# A nanobody against the RelE toxin

An arginine is the landmark of this site: it sits on a helix of the target, where the starting binder meets it with both aromatic rings and a negative charge. The target is the addiction module toxin RelE from Sphingomonas, and the binder is a nanobody. All structures and binding effects here are computed, and none is measured.

Target sequence: MSRIDWTVPALEDLRAIDRWLHKNATPDVAVSIITRIRARARFLEDFPHGGRPHRDGLRILRVIGTSYLIRYRIVADAVQVLRVHHEREDWFVEP

Starting nanobody: EVQLVESGGGLVQPGGSLRLSCAASGFTFRLYFMSWVRQAPGKGLEWVSYISSFNGNTNYADSVKGRFTISRDNSKNTLYLQMNSLRAEDTASYYCAREGYITPEPDVWGQGTLVTVSS

Backbone model:
Amino acid sequence: MSRIDWTVPALEDLRAIDRWLHKNATPDVAVSIITRIRARARFLEDFPHGGRPHRDGLRILRVIGTSYLIRYRIVADAVQVLRVHHEREDWFVEP
Amino acid sequence: EVQLVESGGGLVQPGGSLRLSCAASGFTFRLYFMSWVRQAPGKGLEWVSYISSFNGNTNYADSVKGRFTISRDNSKNTLYLQMNSLRAEDTASYYCAREGYITPEPDVWGQGTLVTVSS
């Protein structure tokens, strides 16, 4: 079982999503969406290769039931979550 | 007023069973990951188990796998830990914890319930 390490940029992405959802939906929707993202990331504890390959050794995991994607990489025995972004946004900001 | 209140601890013989409950209030329980964490006398905190809010997925520390079962009843705002085949090394205070949804750390703790496994 791999450890899930959240990078500072990935945590900031969650905070930005949370702020947007509080403004544009409800607090409960914000909690619901963020917990879905975190639950999907924990899937990688058991299945670190579960996301599709992406450029530069990165991987992309779709958060089922939402429009969000998790960008991550595998380093040693950990999964490093690098970014979380909306599927219609191009987050080509290098880590 | 977010509160977690554990119950069901007590004295039990080795090989026995015990079911812990954790009553949650003051938040939308069904949306949060919940955990059990224990602390044996004179030792540090040891994570025991979690249960996901979204899909009900569970995970366990190796020391309790196959003996303990975490579950939740969202209609009653209650978390459970069924403990079977108890051993002396399971003696500890057991804490119910709510995981924060932004950071992966407990942000609310119960007061704990003592489980003593002794002949």

Numbering runs sequentially along each chain, without an antibody numbering scheme. The landmark is the target's Arg42, and Arg38 lies a helical turn away. Every mutation is in the binder, whose three binding loops are CDR1, CDR2 and CDR3. Each mutant is built on, and compared with, the working design, meaning the best so far.

## The loops around Arg42

If the binder takes on p.Phe33Pro in CDR1, its engagement with the target is predicted to be impaired. Phe33 lies against the target's Ala39 and Arg42, whereas proline reaches only Thr35. The binder's Glu99 also loses its salt bridge to Arg42, and its Ile102 leaves the target's Leu14 and Ile34. The ring probably helps hold the arginine in position.

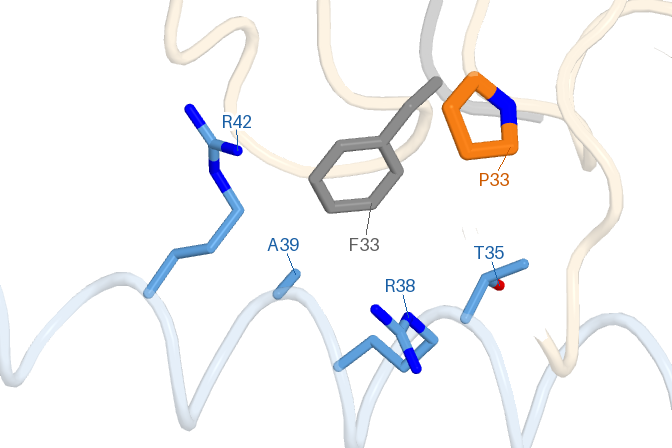
The p.Phe33Pro mutation near Thr35, Arg38, Ala39 and Arg42, with the old side chain gray, the new one orange and target residues blue. These views use one predicted model apiece and draw its polar contacts as dashes; a bond that most other predictions lack is treated as absent in the text.

With p.Tyr101Met and p.Pro104Tyr in CDR3, the binder may well bind far less avidly, the prediction suggests. Tyr101 hydrogen-bonds to the target's Asp18 and rests against Val31 and Ile34, while Pro104 meets Arg38. The mutant cannot be placed reliably. Methionine lacks the hydroxyl and tyrosine lacks proline's rigidity, so either could be responsible.

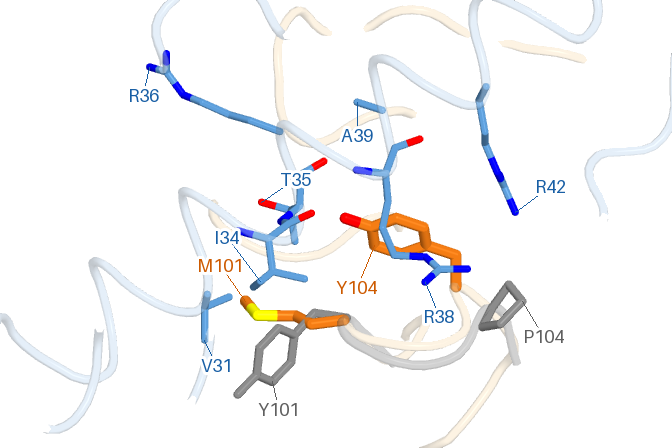
The p.Tyr101Met and p.Pro104Tyr mutant laid onto the earlier pose, near the target's Val31, Ile34, Arg38 and Arg42.

The pair p.Ser52Arg and p.Asn59Ser in CDR2 is, by prediction, a probable impairment. Ser52 only grazes the target's Ala39, and Asn59 brushes Met1 and Glu45. The mutant's position is uncertain, and such faint contacts explain little, although a long cation may fit poorly so near the target's arginines.

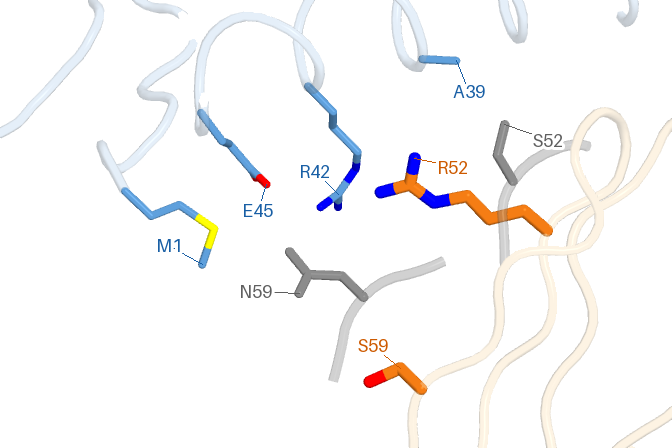
The p.Ser52Arg and p.Asn59Ser mutations near the target's Met1, Ala39, Arg42 and Glu45.

Consider p.Tyr50Thr in CDR2. Relative to the working design, predicted affinity is about the same. Tyr50 leans on the target's Arg42, while threonine makes no lasting contact. The binder's Phe33 also loses Ala39, and its Ile102 loses Leu14 and Ile34. These contacts seem dispensable here, but with no gain, the working design keeps its tyrosine.

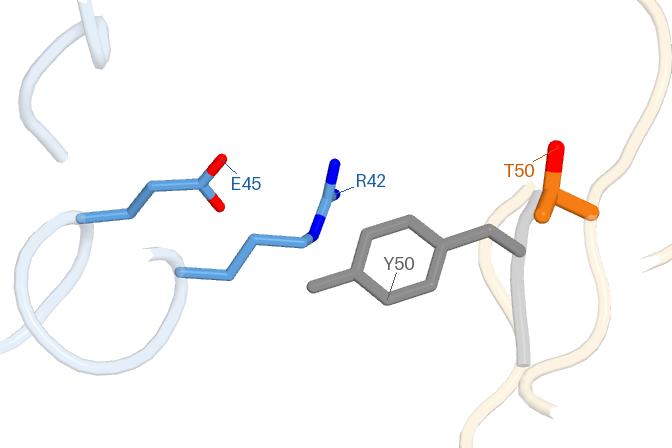
The p.Tyr50Thr mutation near the target's Arg42 and Glu45.

## CDR3 across the helices

According to the prediction, the mutant with p.Ile102Glu and p.Pro104Leu binds far worse than the working design. Ile102 nestles against the target's Leu14, Asp18 and Ile34, and its backbone hydrogen-bonds to Arg38. No dependable binding mode emerges for the mutant. Glutamate would bring a negative charge beside Asp18, but replacing the proline next to Arg38 may also matter.

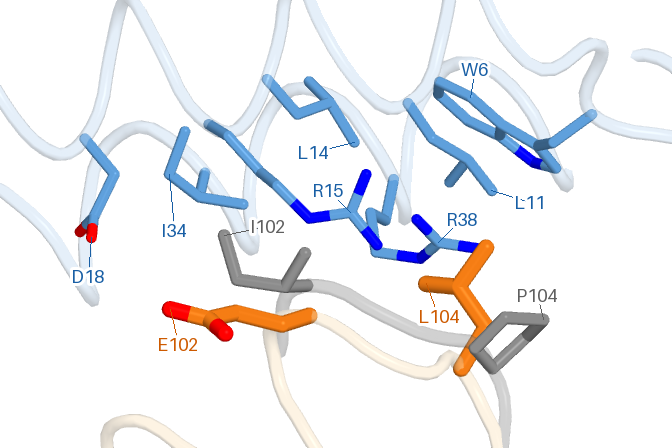
The p.Ile102Glu and p.Pro104Leu mutant laid onto the earlier pose, near the target's Leu14, Asp18, Ile34 and Arg38.

If the binder takes on p.Glu99Ser, its modelled engagement will likely be severely impaired. Glu99 forms a salt bridge with the target's Arg42, which short, neutral serine cannot do, and the mutant finds no convincing placement. Because this mutation comes alone, it is good evidence that the carboxylate anchors the interface.

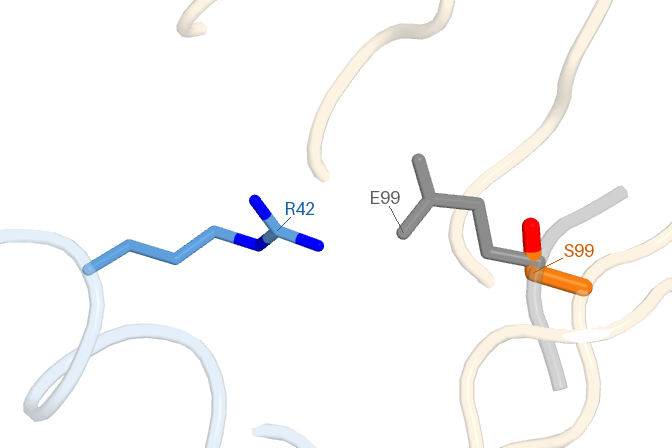
The p.Glu99Ser mutation beside the target's Arg42.

With p.Asn59Gly and p.Pro104Arg, the binder is expected to bind much less avidly. Asn59 has only glancing contact with the target's Met1 and Glu45, while Pro104 sits against Arg38. The new complex is poorly defined. Repulsion between the added arginine and Arg38 is plausible, though glycine could also loosen CDR2.

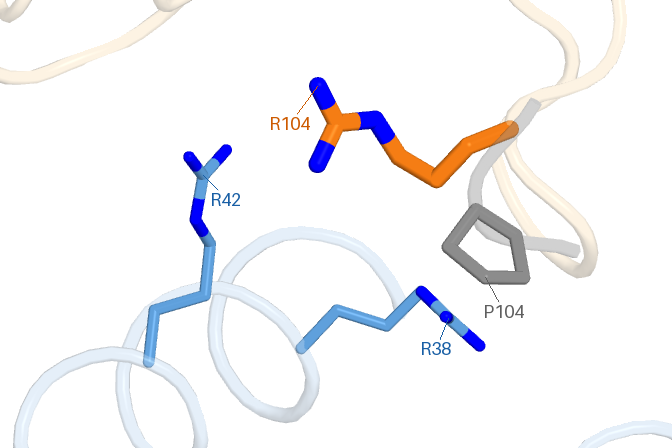
The p.Pro104Arg mutation near the target's Arg38 and Arg42.

The combination of p.Glu99His and p.Thr103Gln is a probable large impairment in the prediction. Histidine lacks the negative charge that pairs Glu99 with the target's Arg42, and Thr103 merely skims Arg15 and Arg38. No trustworthy arrangement results. Losing the carboxylate could suffice, as with serine, so we learn little about position 103.

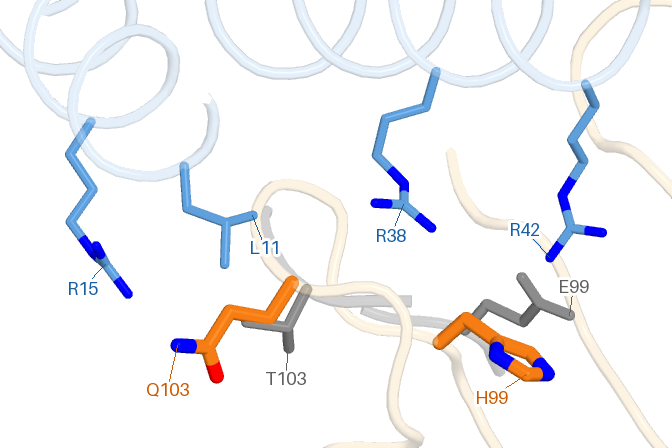
The p.Glu99His and p.Thr103Gln mutations near the target's Arg15, Arg38 and Arg42.

Consider p.Ile102His. Relative to the working design, computed affinity is sharply lowered. Isoleucine offers a branched hydrocarbon surface to the target's Leu14 and Ile34, next to Asp18, whereas the histidine mutant has no clear seat. A flat, polar ring presumably has the wrong shape or chemistry for this spot.

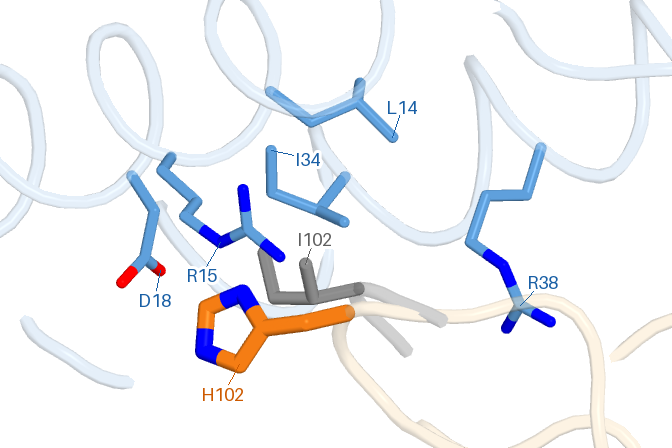
The p.Ile102His mutation near the target's Leu14, Asp18, Ile34 and Arg38.

## The aromatic side chains and position 53

According to the prediction, the mutant with p.Tyr50Trp and p.Ser53His binds worse than the working design. Tryptophan keeps tyrosine's contact with the target's Arg42. Histidine presses against Thr35 and hydrogen-bonds to it, where serine hardly reaches. The binder's Phe33 gains Thr35 too, while its Ile102 loses Leu14. These contacts do not readily explain the decline: a new hydrogen bond is no guarantee of improvement.

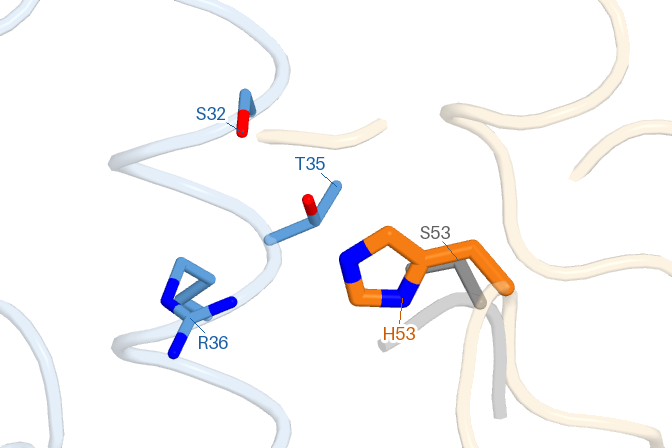
The p.Ser53His mutation near the target's Ser32, Thr35 and Arg36.

If the binder takes on p.Phe33Trp and p.Phe54Tyr, its engagement is predicted to be impaired. Phe33 covers the target's Ala39 and Arg42, and Phe54 in CDR2 lies along Arg36. Both replacements remain aromatic, yet the mutant's orientation is unresolved. At least one of these sites may have little room for a larger or more polar ring.

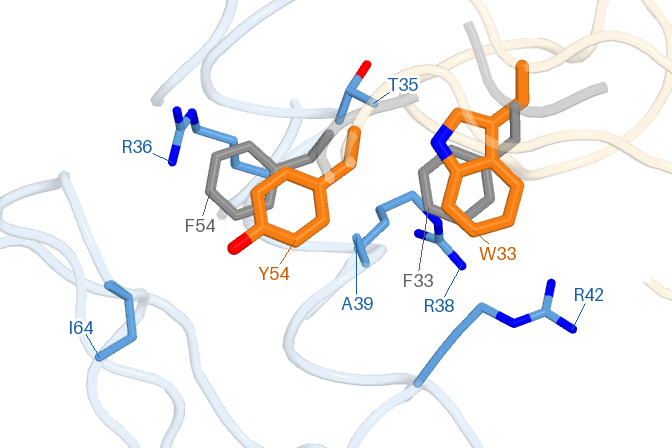
The p.Phe33Trp and p.Phe54Tyr mutations near the target's Thr35, Arg36, Ala39 and Arg42.

With p.Ser53Arg and p.Tyr101Trp, the modelled binder may well bind far less avidly. Ser53 sits at the fringe of the target's Thr35, while Tyr101 joins Asp18 to the patch at Val31 and Ile34. The mutant has no reliable fit. Tryptophan removes the hydroxyl and arginine adds bulk and charge, and their effects cannot be separated.

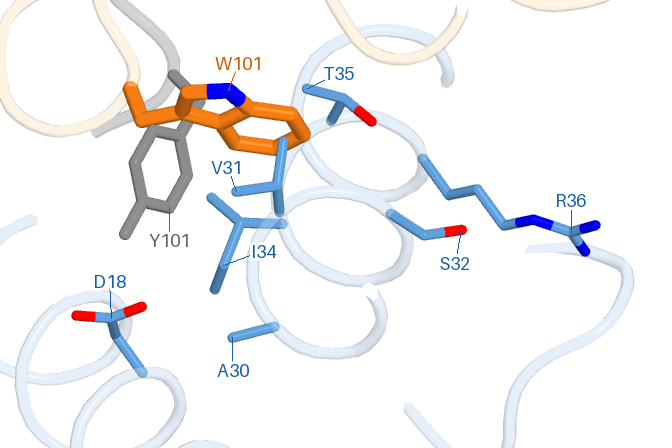
The p.Tyr101Trp mutation laid onto the earlier pose, near the target's Asp18, Val31, Ile34 and Thr35.

## The charged surface from Arg38 to Asp46

On its own, p.Glu99Arg is a probable large impairment of predicted binding. A positive charge replaces the salt-bridge partner of the target's Arg42, and no credible complex forms. Serine, histidine and arginine differ widely in size but all lack a negative charge, which is the simplest explanation for their shared outcome.

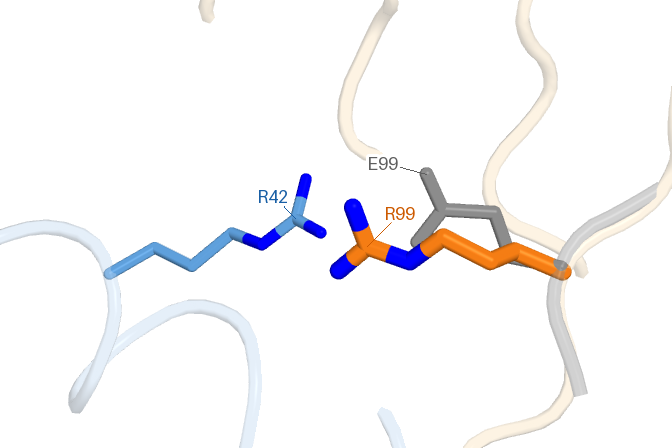
The p.Glu99Arg mutation laid onto the earlier pose, beside the target's Arg42.

Consider p.Asn57Arg in CDR2 with p.Glu105Arg in CDR3. Relative to the working design, predicted affinity is raised. Asn57 has no persistent contact, but Arg57 runs alongside the target's Arg42 and forms salt bridges with Glu45 and Asp46. Position 105 stays out of contact before and after. Reaching the acidic patch is the likelier cause, although neither mutation is tested alone. Both enter the working design.

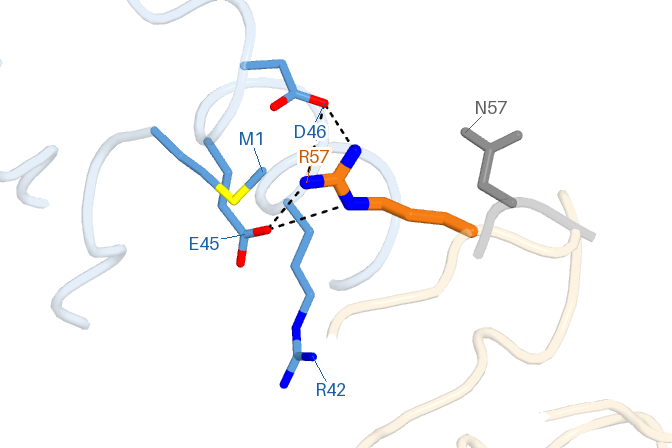
The p.Asn57Arg mutation near the target's Arg42, Glu45 and Asp46.

According to the prediction, the mutant with p.Gly100His and p.Pro104Asp binds better than this working design. Gly100 makes no stable contact, whereas the backbone of His100 hydrogen-bonds to the target's Arg38. Asp104 retains proline's contact with Arg38 and adds salt bridges to Arg38 and Arg42, while the binder's Ile102 loses Ile34. Unlike the tyrosine, leucine and arginine tried at 104, aspartate complements the local charge, though histidine may share the credit. Both mutations are carried forward.

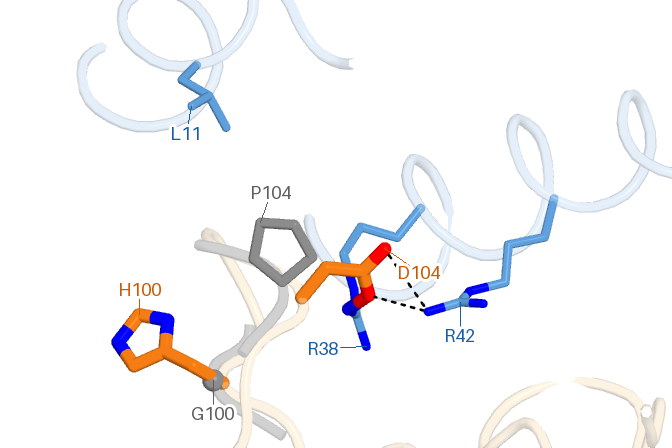
The p.Gly100His and p.Pro104Asp mutations near the target's Leu11, Arg38 and Arg42.

## Packing around Val31 and Thr35

If the binder takes on p.Tyr32Asp in CDR1 and p.Ile102Val, its computed engagement will likely be greatly impaired. Tyr32 rests on the target's Val31, and Ile102 now lies against Arg15 and Asp18. The mutant's placement is doubtful. Aspartate is a poor partner for valine, and the shorter side chain at 102 may leave a gap, so either could contribute.

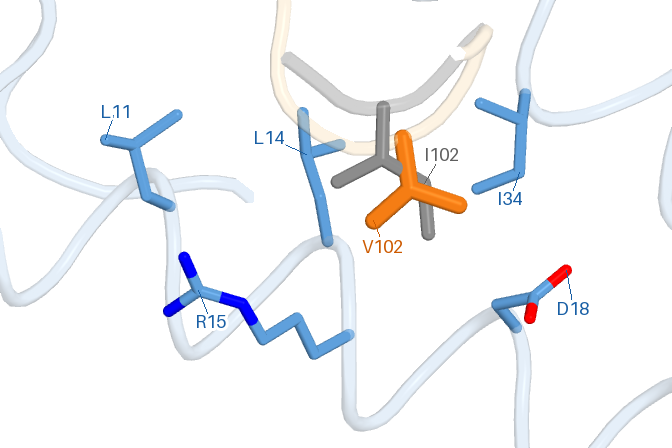
The p.Ile102Val mutation near the target's Leu14, Arg15, Asp18 and Ile34.

With p.Phe33Tyr and the reversion p.Arg57Asn, the binder is predicted to bind less avidly. Phe33 at this stage spans the target's Arg38, Ala39 and Arg42, whereas tyrosine meets Thr35 and Arg42. Asn57 gives up the salt bridges to Glu45 and Asp46. The binder's Tyr50 also loses Arg42 and its hydrogen bond to Glu45, and its Phe54 leaves Arg36. This fits a useful role for Arg57, but the altered ring could be costly too.

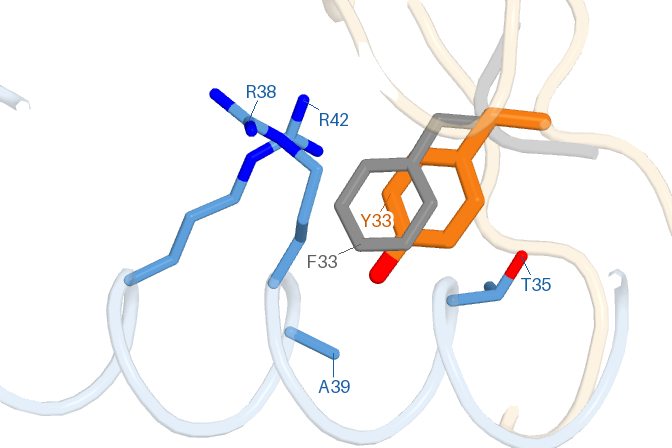
The p.Phe33Tyr mutation near the target's Thr35, Arg38, Ala39 and Arg42.

By prediction, p.Ser53Gly is a probable improvement. Serine's slight touch on the target's Thr35 disappears. The binder's Tyr50 now lies against Glu45, while its Arg57 loses the salt bridge to that residue. The contacts offer no clear explanation, but glycine may let CDR2 settle more comfortably, consistent with the poorer mutants carrying bulky histidine or arginine here. The working design keeps it.

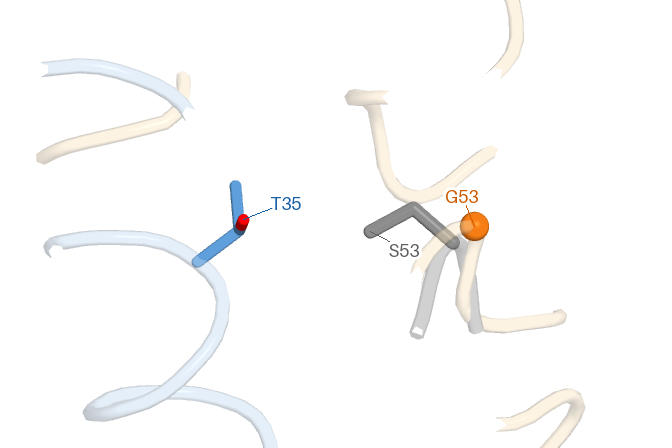
The p.Ser53Gly mutation beside the target's Thr35.

## The whole interface

The best design overall carries p.Ser53Gly, p.Asn57Arg, p.Gly100His, p.Pro104Asp and p.Glu105Arg. It is predicted to bind far better than the starting nanobody, and its interface is modelled with confidence.

Final nanobody: EVQLVESGGGLVQPGGSLRLSCAASGFTFRLYFMSWVRQAPGKGLEWVSYISGFNGRTNYADSVKGRFTISRDNSKNTLYLQMNSLRAEDTASYYCAREHYITDRPDVWGQGTLVTVSS

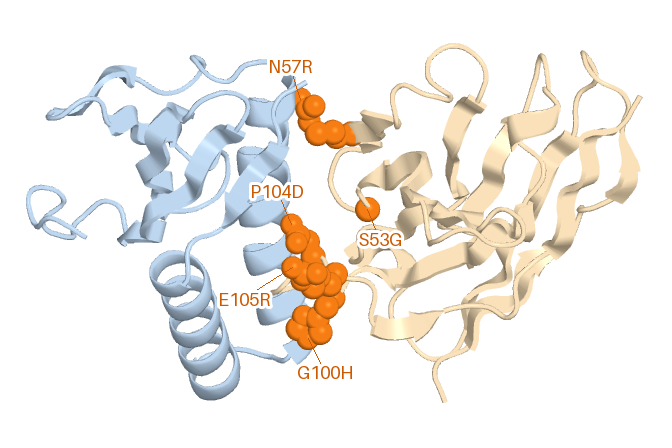
The final complex, with the target pale blue, the binder pale orange and side chains that differ from the start as orange spheres.

The predictions favor a binder that answers the target's Arg38 and Arg42 with acidic side chains. Glu99 has the strongest support, and both it and Asp104 end up bridging these arginines, with the backbones of His100 and Tyr101 also holding Arg38. At the neighboring acidic patch, the favored design offers Arg57 to the target's Asp46, and hydrogen bonds from Tyr50 and Asn59 to Glu45.

Around these charges, the predictions favor a close fit: phenylalanine at binder position 33 over Ala39 and the arginines, isoleucine at 102 beside Arg15 and Asp18, and glycine at 53. Tyr101 against Asp18, Val31 and Ile34, Tyr32 against Val31 and Phe54 against Arg36 are worth keeping, although each is changed only in a pair. Position 50 tolerates threonine in the starting design, and the contribution of Arg105 is unknown.

The changes to avoid, on these predictions, are loss of the negative charge at 99 and proline at 33 or histidine at 102. With less certainty, because the evidence comes from paired mutations, they also disfavor larger rings at 33, bulk at 53, and large or positive side chains at 104.